Substitutions in a nanobody designed against TfdS

The target is TfdS, an HTH-type transcriptional regulator from Clostridium, and the sequence used may represent a single domain. Its site spans a helix, the loop that follows and an adjoining strand. The binder is a nanobody, numbered sequentially along its chain without any antibody scheme. The structures and binding effects described here, however plausible, are computed predictions and have not been measured.

Target sequence: MQIDKIIYFISVADNLNFTKVAQECHLAQPVISQQINSLGAEVGFQLFIRTSKSVVLTEAGKVFYEEVKNVVEGYKNAVRKAESVAFGFKGLITIGICGALKKFFCHKF

Starting binder: EVQLVESGGGVVQPGGSLRLSCVASRIDISGLWIAWYRQTPGNQRDWLATIFADGTAKYADSVKGRFTVSRDNAKNTVYLQMNSLRPEDTALYYCRDLNYGYWGQGTLVTVSS

In silico complex, binder last:
Amino acid sequence: MQIDKIIYFISVADNLNFTKVAQECHLAQPVISQQINSLGAEVGFQLFIRTSKSVVLTEAGKVFYEEVKNVVEGYKNAVRKAESVAFGFKGLITIGICGALKKFFCHKF
Amino acid sequence: EVQLVESGGGVVQPGGSLRLSCVASRIDISGLWIAWYRQTPGNQRDWLATIFADGTAKYADSVKGRFTVSRDNAKNTVYLQMNSLRPEDTALYYCRDLNYGYWGQGTLVTVSS
Repeated sequence: MQIDKIIYFISVADNLNFTKVAQECHLAQPVISQQINSLGAEVGFQLFIRTSKSVVLTEAGKVFYEEVKNVVEGYKNAVRKAESVAFGFKGLITIGICGALKKFFCHKF
Repeated sequence: EVQLVESGGGVVQPGGSLRLSCVASRIDISGLWIAWYRQTPGNQRDWLATIFADGTAKYADSVKGRFTVSRDNAKNTVYLQMNSLRPEDTALYYCRDLNYGYWGQGTLVTVSS
């Protein structure tokens, strides 16, 4: 399970729009769709239902969305804390931590 | 009531091929993800493959290159083409709808020398 797939899933769930997320991530829409499909196959349940007019979360997708938001936040906090130990709190202000988290978002802060 | 019914199981020699069908009734599989699993006695069901709504698929490493999943939405059917069969492929094979969670009853595949 790659954290990137979960981040793409959260972004699509926030936007309900695969094309918009693909544009924000500078990726082709099929790449985002493939990552979401791979995640759903791995967890064993369908995440979205797509119609010609809409994208909606499945019931399992809604639960997964709420729970994995906490996982991603925990991951970001772990990176921040580890960076502080590795580089920073021994005499450095932590202003630069945002740079280390940039790659987990498809868009600028 | 929603039903998924597997068919096409049987006895084949090692290296042989079988095509399994999963026919759905009272549920439209258009837009749904359908997966294939298999089970040997005393073990959990093992995931094999998923066919997504757009017709693309993902496979477990143990079957990649040998098995192919496909869908025909007009017939409300998903297929599992199994090639280069091995004795370890002997199992009860199930399809499952990954949105609502319905299972089929299973079809037996026996690969014996």

In the starting model, binder W33 in CDR1 packs against target N37, G40, F45 and Q46, and both G31 and W33 make backbone hydrogen bonds to Q46. In CDR2, F52 rests on target N37 and A41, while K58 hydrogen-bonds to target S38 near the like-charged K5. In CDR3, L98 lies against target G44 and F45 and pairs its backbone with that of Q46, on which binder N99 also packs. Each mutant is built on the best design so far, called the baseline, and compared with it.

The mutant combining G31N, L32S and F52E is predicted to bind far less tightly than the baseline. It yields no reliable bound structure. The substitutions add a side chain at 31, shrink a leucine that grazes target Q46 and replace the ring on N37 and A41 with an acid, but their effects cannot be separated here.

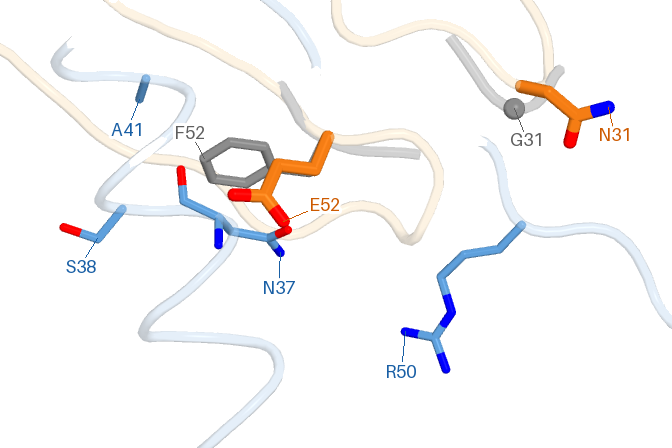
Binder F52E and G31N are laid onto the earlier pose near target N37, S38, A41 and R50, with old side chains gray, new ones orange and target residues blue. The close-ups each come from a single predicted structure, whose polar contacts are dashed; the text follows the consensus of the predictions, so the two can differ.

It seems from the prediction that L32Y, K58S and G101V together are unfavorable to binding. Y32 gains packing on target I49, but S58 gives up the hydrogen bond to target S38 as it removes the charge near K5. V101, like the glycine before it, makes no lasting contact, and binder N99 loses its packing on Q46. The losses may outweigh the gain, though no single substitution can be blamed.

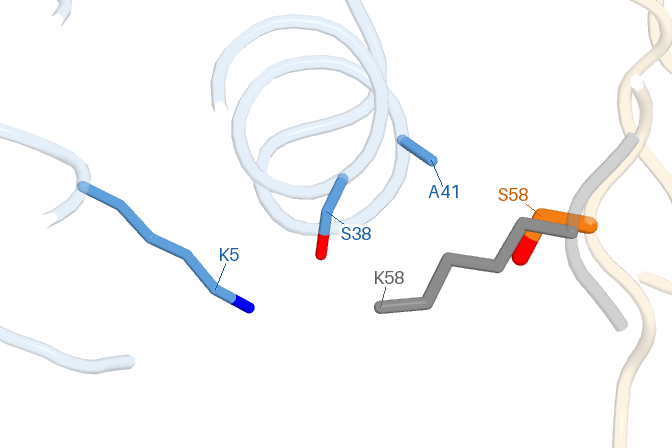
Binder K58S is shown with target K5, S38 and A41.

If F52E is applied alone, predicted binding falls sharply. No dependable pose remains, so this substitution is enough to reproduce the failure of the first mutant. The phenyl ring covers target N37 and the methyl group of A41, where a carboxylate would probably pay a heavy price for shedding water.

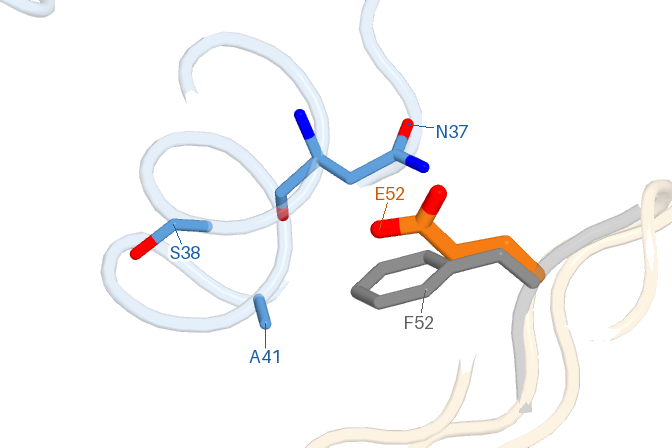
Binder F52E is laid onto the earlier pose beside target N37, S38 and A41.

For the binder carrying F52A, the modelled association is strongly disfavored relative to the baseline. Again the complex cannot be placed with confidence. Alanine brings no charge, which suggests that losing the ring's broad contact with the target helix is damaging in itself.

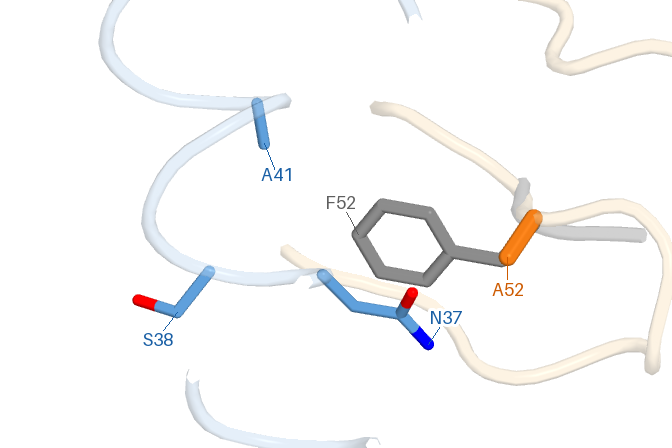
Binder F52A is superposed on the earlier pose with target N37, S38 and A41.

The L98Y mutant is expected to show weaker binding than the baseline. Tyrosine keeps both the packing on target G44 and F45 and the backbone pairing with Q46, so the contacts do not explain the decline. A rigid ring may fit this loop less comfortably than an aliphatic chain.

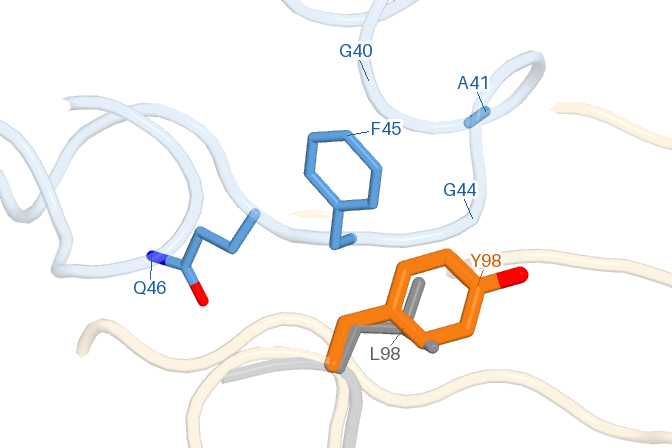
Binder L98Y is shown with target G40, A41, G44, F45 and Q46.

With T56N in CDR2, predicted affinity rises. The threonine only brushes target N37, and the asparagine has no persistent contact with the target, so any benefit is presumably indirect, perhaps through the shape of the loop. N56 joins the baseline.

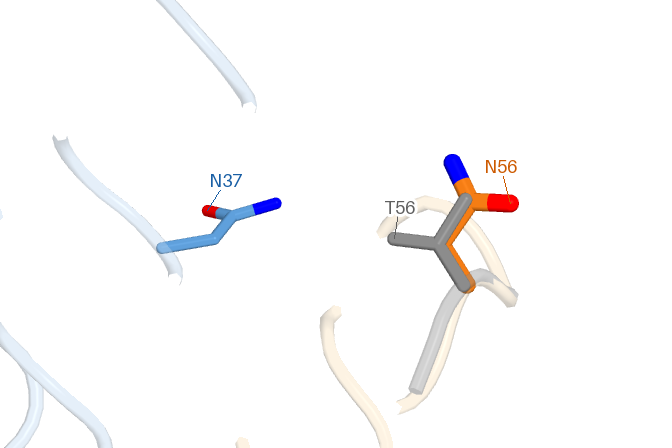
Binder T56N is shown beside target N37.

The mutant with L32F, W33N and L98W is predicted to bind much less tightly than the baseline. It has no credible pose. Replacing W33 removes a large ring from target N37, G40 and Q46, while the other substitutions add bulk near I49 and G44. Either lost packing or crowding could be responsible.

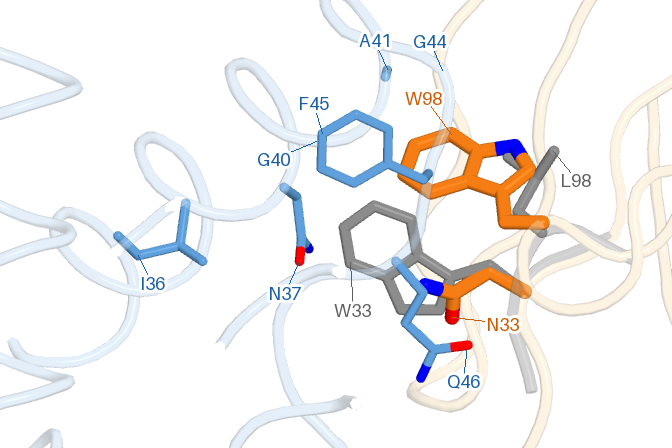
Binder L98W and W33N are laid onto the earlier pose near target N37, G40, G44, F45 and Q46.

G31R, placed in the baseline, appears in the model to favor binding. The backbone hydrogen bond to target Q46 survives, and the new side chain reaches T51 on the target strand. That packing may contribute, although replacing glycine could also help by making CDR1 less flexible. R31 is carried forward with N56.

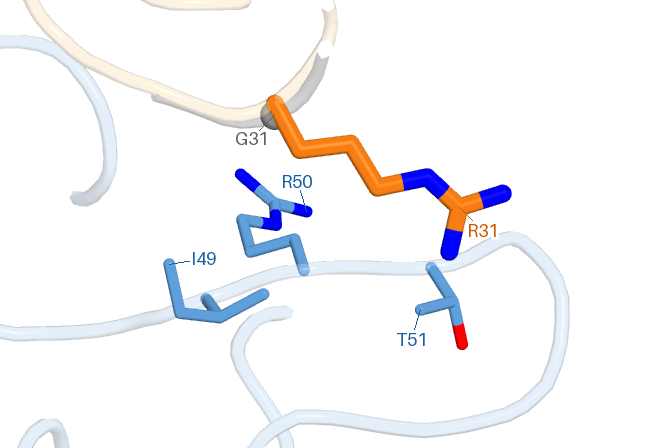
Binder G31R is shown with target I49, R50 and T51.

If L32D, W33Y and F52L are applied together, computed binding drops steeply. No convincing complex forms. An acid replaces the leucine bordering target Q46 and I49, and both aromatic residues on the target helix become smaller. The result is consistent with a need for broad packing there, but isolates none of the three substitutions.

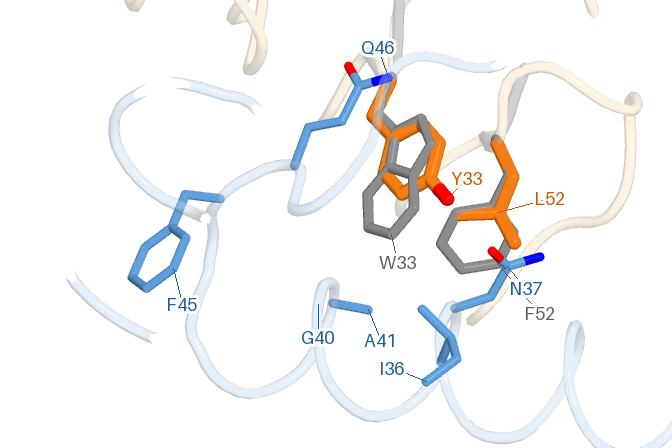
Binder W33Y and F52L are superposed on the earlier pose near target N37, G40, A41, F45 and Q46.

For the binder carrying R31Y, K58S and L98M, the predicted association is favored over the baseline. Y31 retains the backbone bond to target Q46 and the packing on T51. S58 loses the bond to target S38 and only skims A41, while M98 keeps G44 and the pairing with Q46 but no longer packs on F45. Removing positive charges near target K5 and R50 may help, yet the credit belongs to the combination, especially as K58S also appeared in a mutant predicted to be weaker. All three enter the baseline.

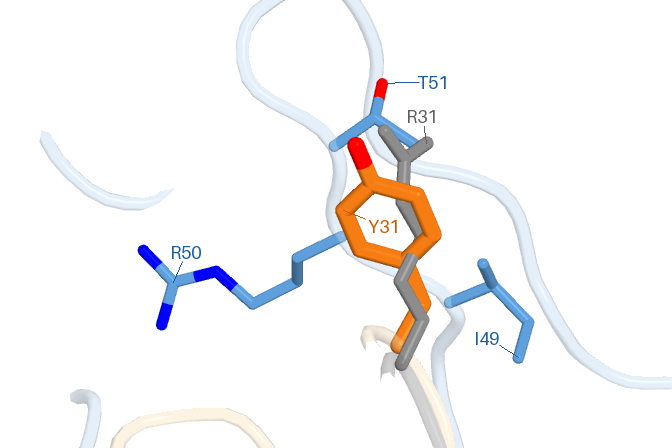
Binder R31Y is shown with target I49, R50 and T51.

The Y31P mutant is expected to show binding on par with the baseline. Proline loses the packing on target T51, which therefore seems dispensable, but keeps the backbone hydrogen bond to Q46. Since proline has no amide hydrogen, that bond presumably uses its carbonyl. The baseline retains Y31.

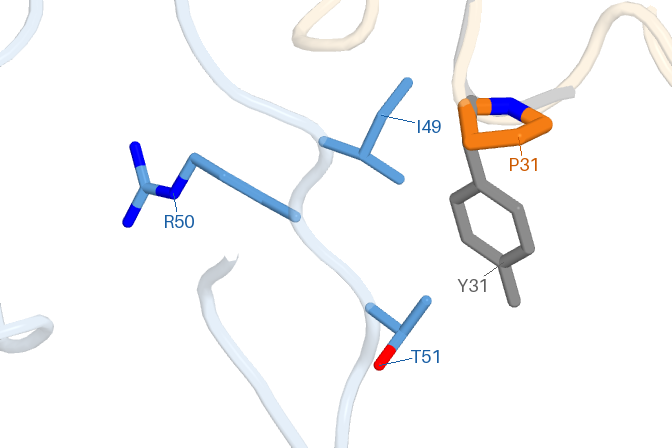
Binder Y31P is shown with target I49, R50 and T51.

With D54N in CDR2, predicted affinity falls by a large margin. In the baseline, D54 hydrogen-bonds to target N37, whereas asparagine makes only glancing contact with target S33 and N37. The two side chains are almost the same size, so the likely difference is that a charged carboxylate accepts this bond better than a neutral amide.

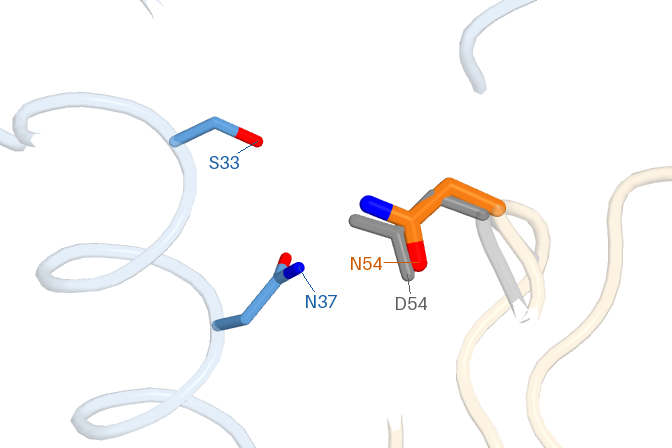
Binder D54N is shown with target S33 and N37.

The mutant combining Y31D, L32S and F52E is predicted to bind far less tightly than the baseline. It cannot be positioned reliably on the target. Because F52E had this effect alone in an earlier baseline, the result says little about an acid beside target T51 or a serine beside Q46 and I49.

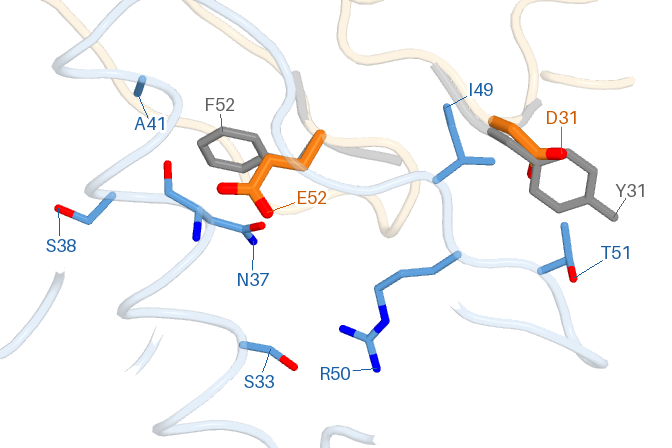
Binder Y31D and F52E are laid onto the earlier pose near target N37, A41, I49, R50 and T51.

It seems from the model that N99R is highly unfavorable to binding. The baseline asparagine packs on target Q46 and T58, while the arginine mutant has no trustworthy pose. A long, charged side chain may be hard to accommodate where a compact, neutral one fits.

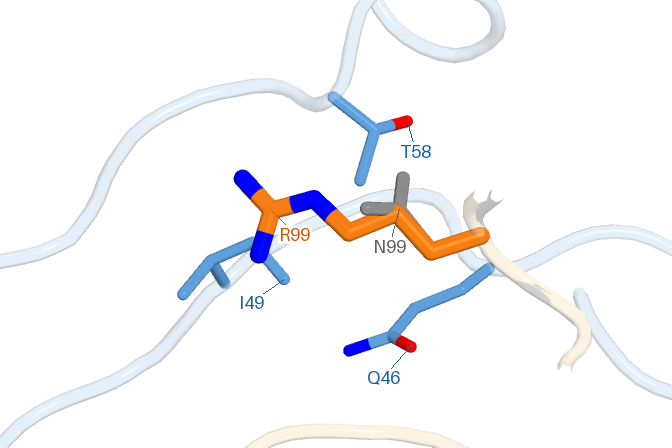
Binder N99R is superposed on the earlier pose with target Q46, I49 and T58.

If Y31H is applied, predicted binding stays about level. Histidine preserves the backbone bond to target Q46 and the packing on T51, and adds a hydrogen bond to the backbone of R50. That bond may merely replace one with water, leaving no clear gain. Y31 stays in the baseline.

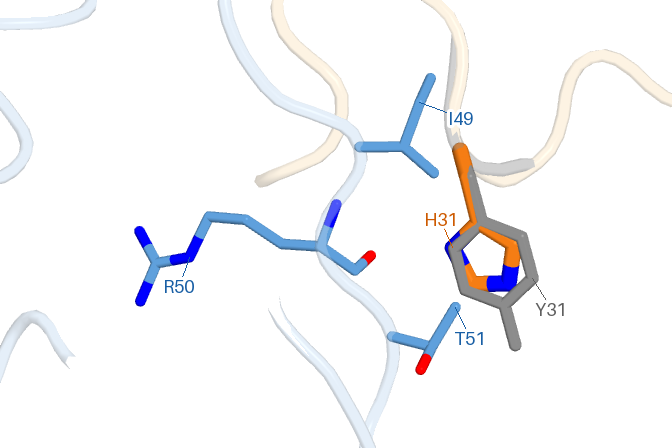
Binder Y31H is shown with target I49, R50 and T51.

For the binder carrying F52Q, the computed association is heavily disfavored relative to the baseline. Glutamine packs on target N37 and hydrogen-bonds to both its side chain and its backbone, but contact with A41 disappears, and binder N99 loses its packing on Q46. As with glutamate and alanine, the likely cost is the missing ring, for which polar contacts do not compensate.

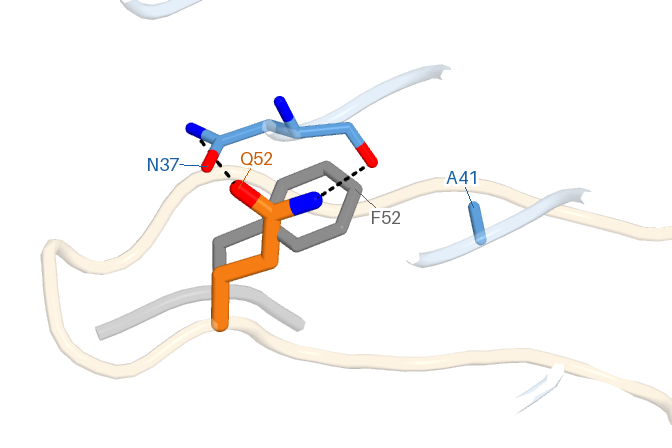
Binder F52Q is shown with target N37 and A41.

The best design overall carries G31Y, T56N, K58S and L98M. It is predicted to bind far better than the starting binder, and its interface is modelled with confidence.

Final binder: EVQLVESGGGVVQPGGSLRLSCVASRIDISYLWIAWYRQTPGNQRDWLATIFADGNASYADSVKGRFTVSRDNAKNTVYLQMNSLRPEDTALYYCRDMNYGYWGQGTLVTVSS

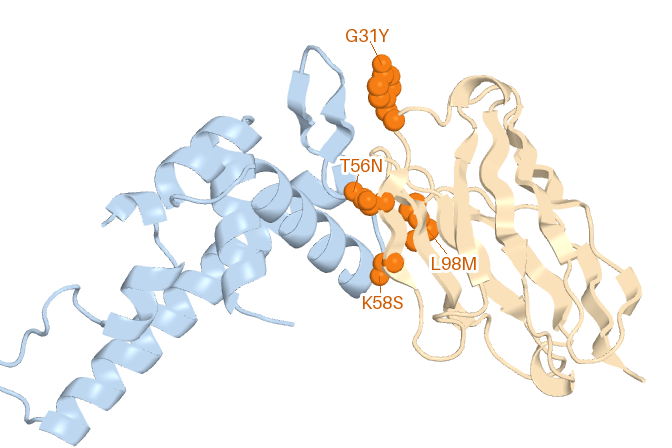
The whole final complex is shown with the target pale blue, the binder pale orange and the side chains that differ from the start as orange spheres.

Against the target helix, the predictions favor phenylalanine at binder position 52, covering N37 and A41, and aspartate at 54, hydrogen-bonding to N37. Tryptophan at 33 bridges the helix and loop and appears worth keeping, although it is never replaced alone. Target Q46 is the hub of the interface, held by backbone hydrogen bonds from binder positions 31, 33 and 98 and by packing from the compact N99. Position 98 seems to suit an aliphatic chain, leucine or methionine, against target G44. Position 31 is permissive: arginine improves on glycine, and tyrosine, histidine and proline perform alike in the later baseline. Asparagine at 56 is favored without a steady contact, while serine at 58 is supported only in combination. The predictions argue against small or polar replacements for F52, neutralizing D54, tyrosine at 98 and arginine at 99, and they give no reason to trade aromatic packing for additional hydrogen bonds.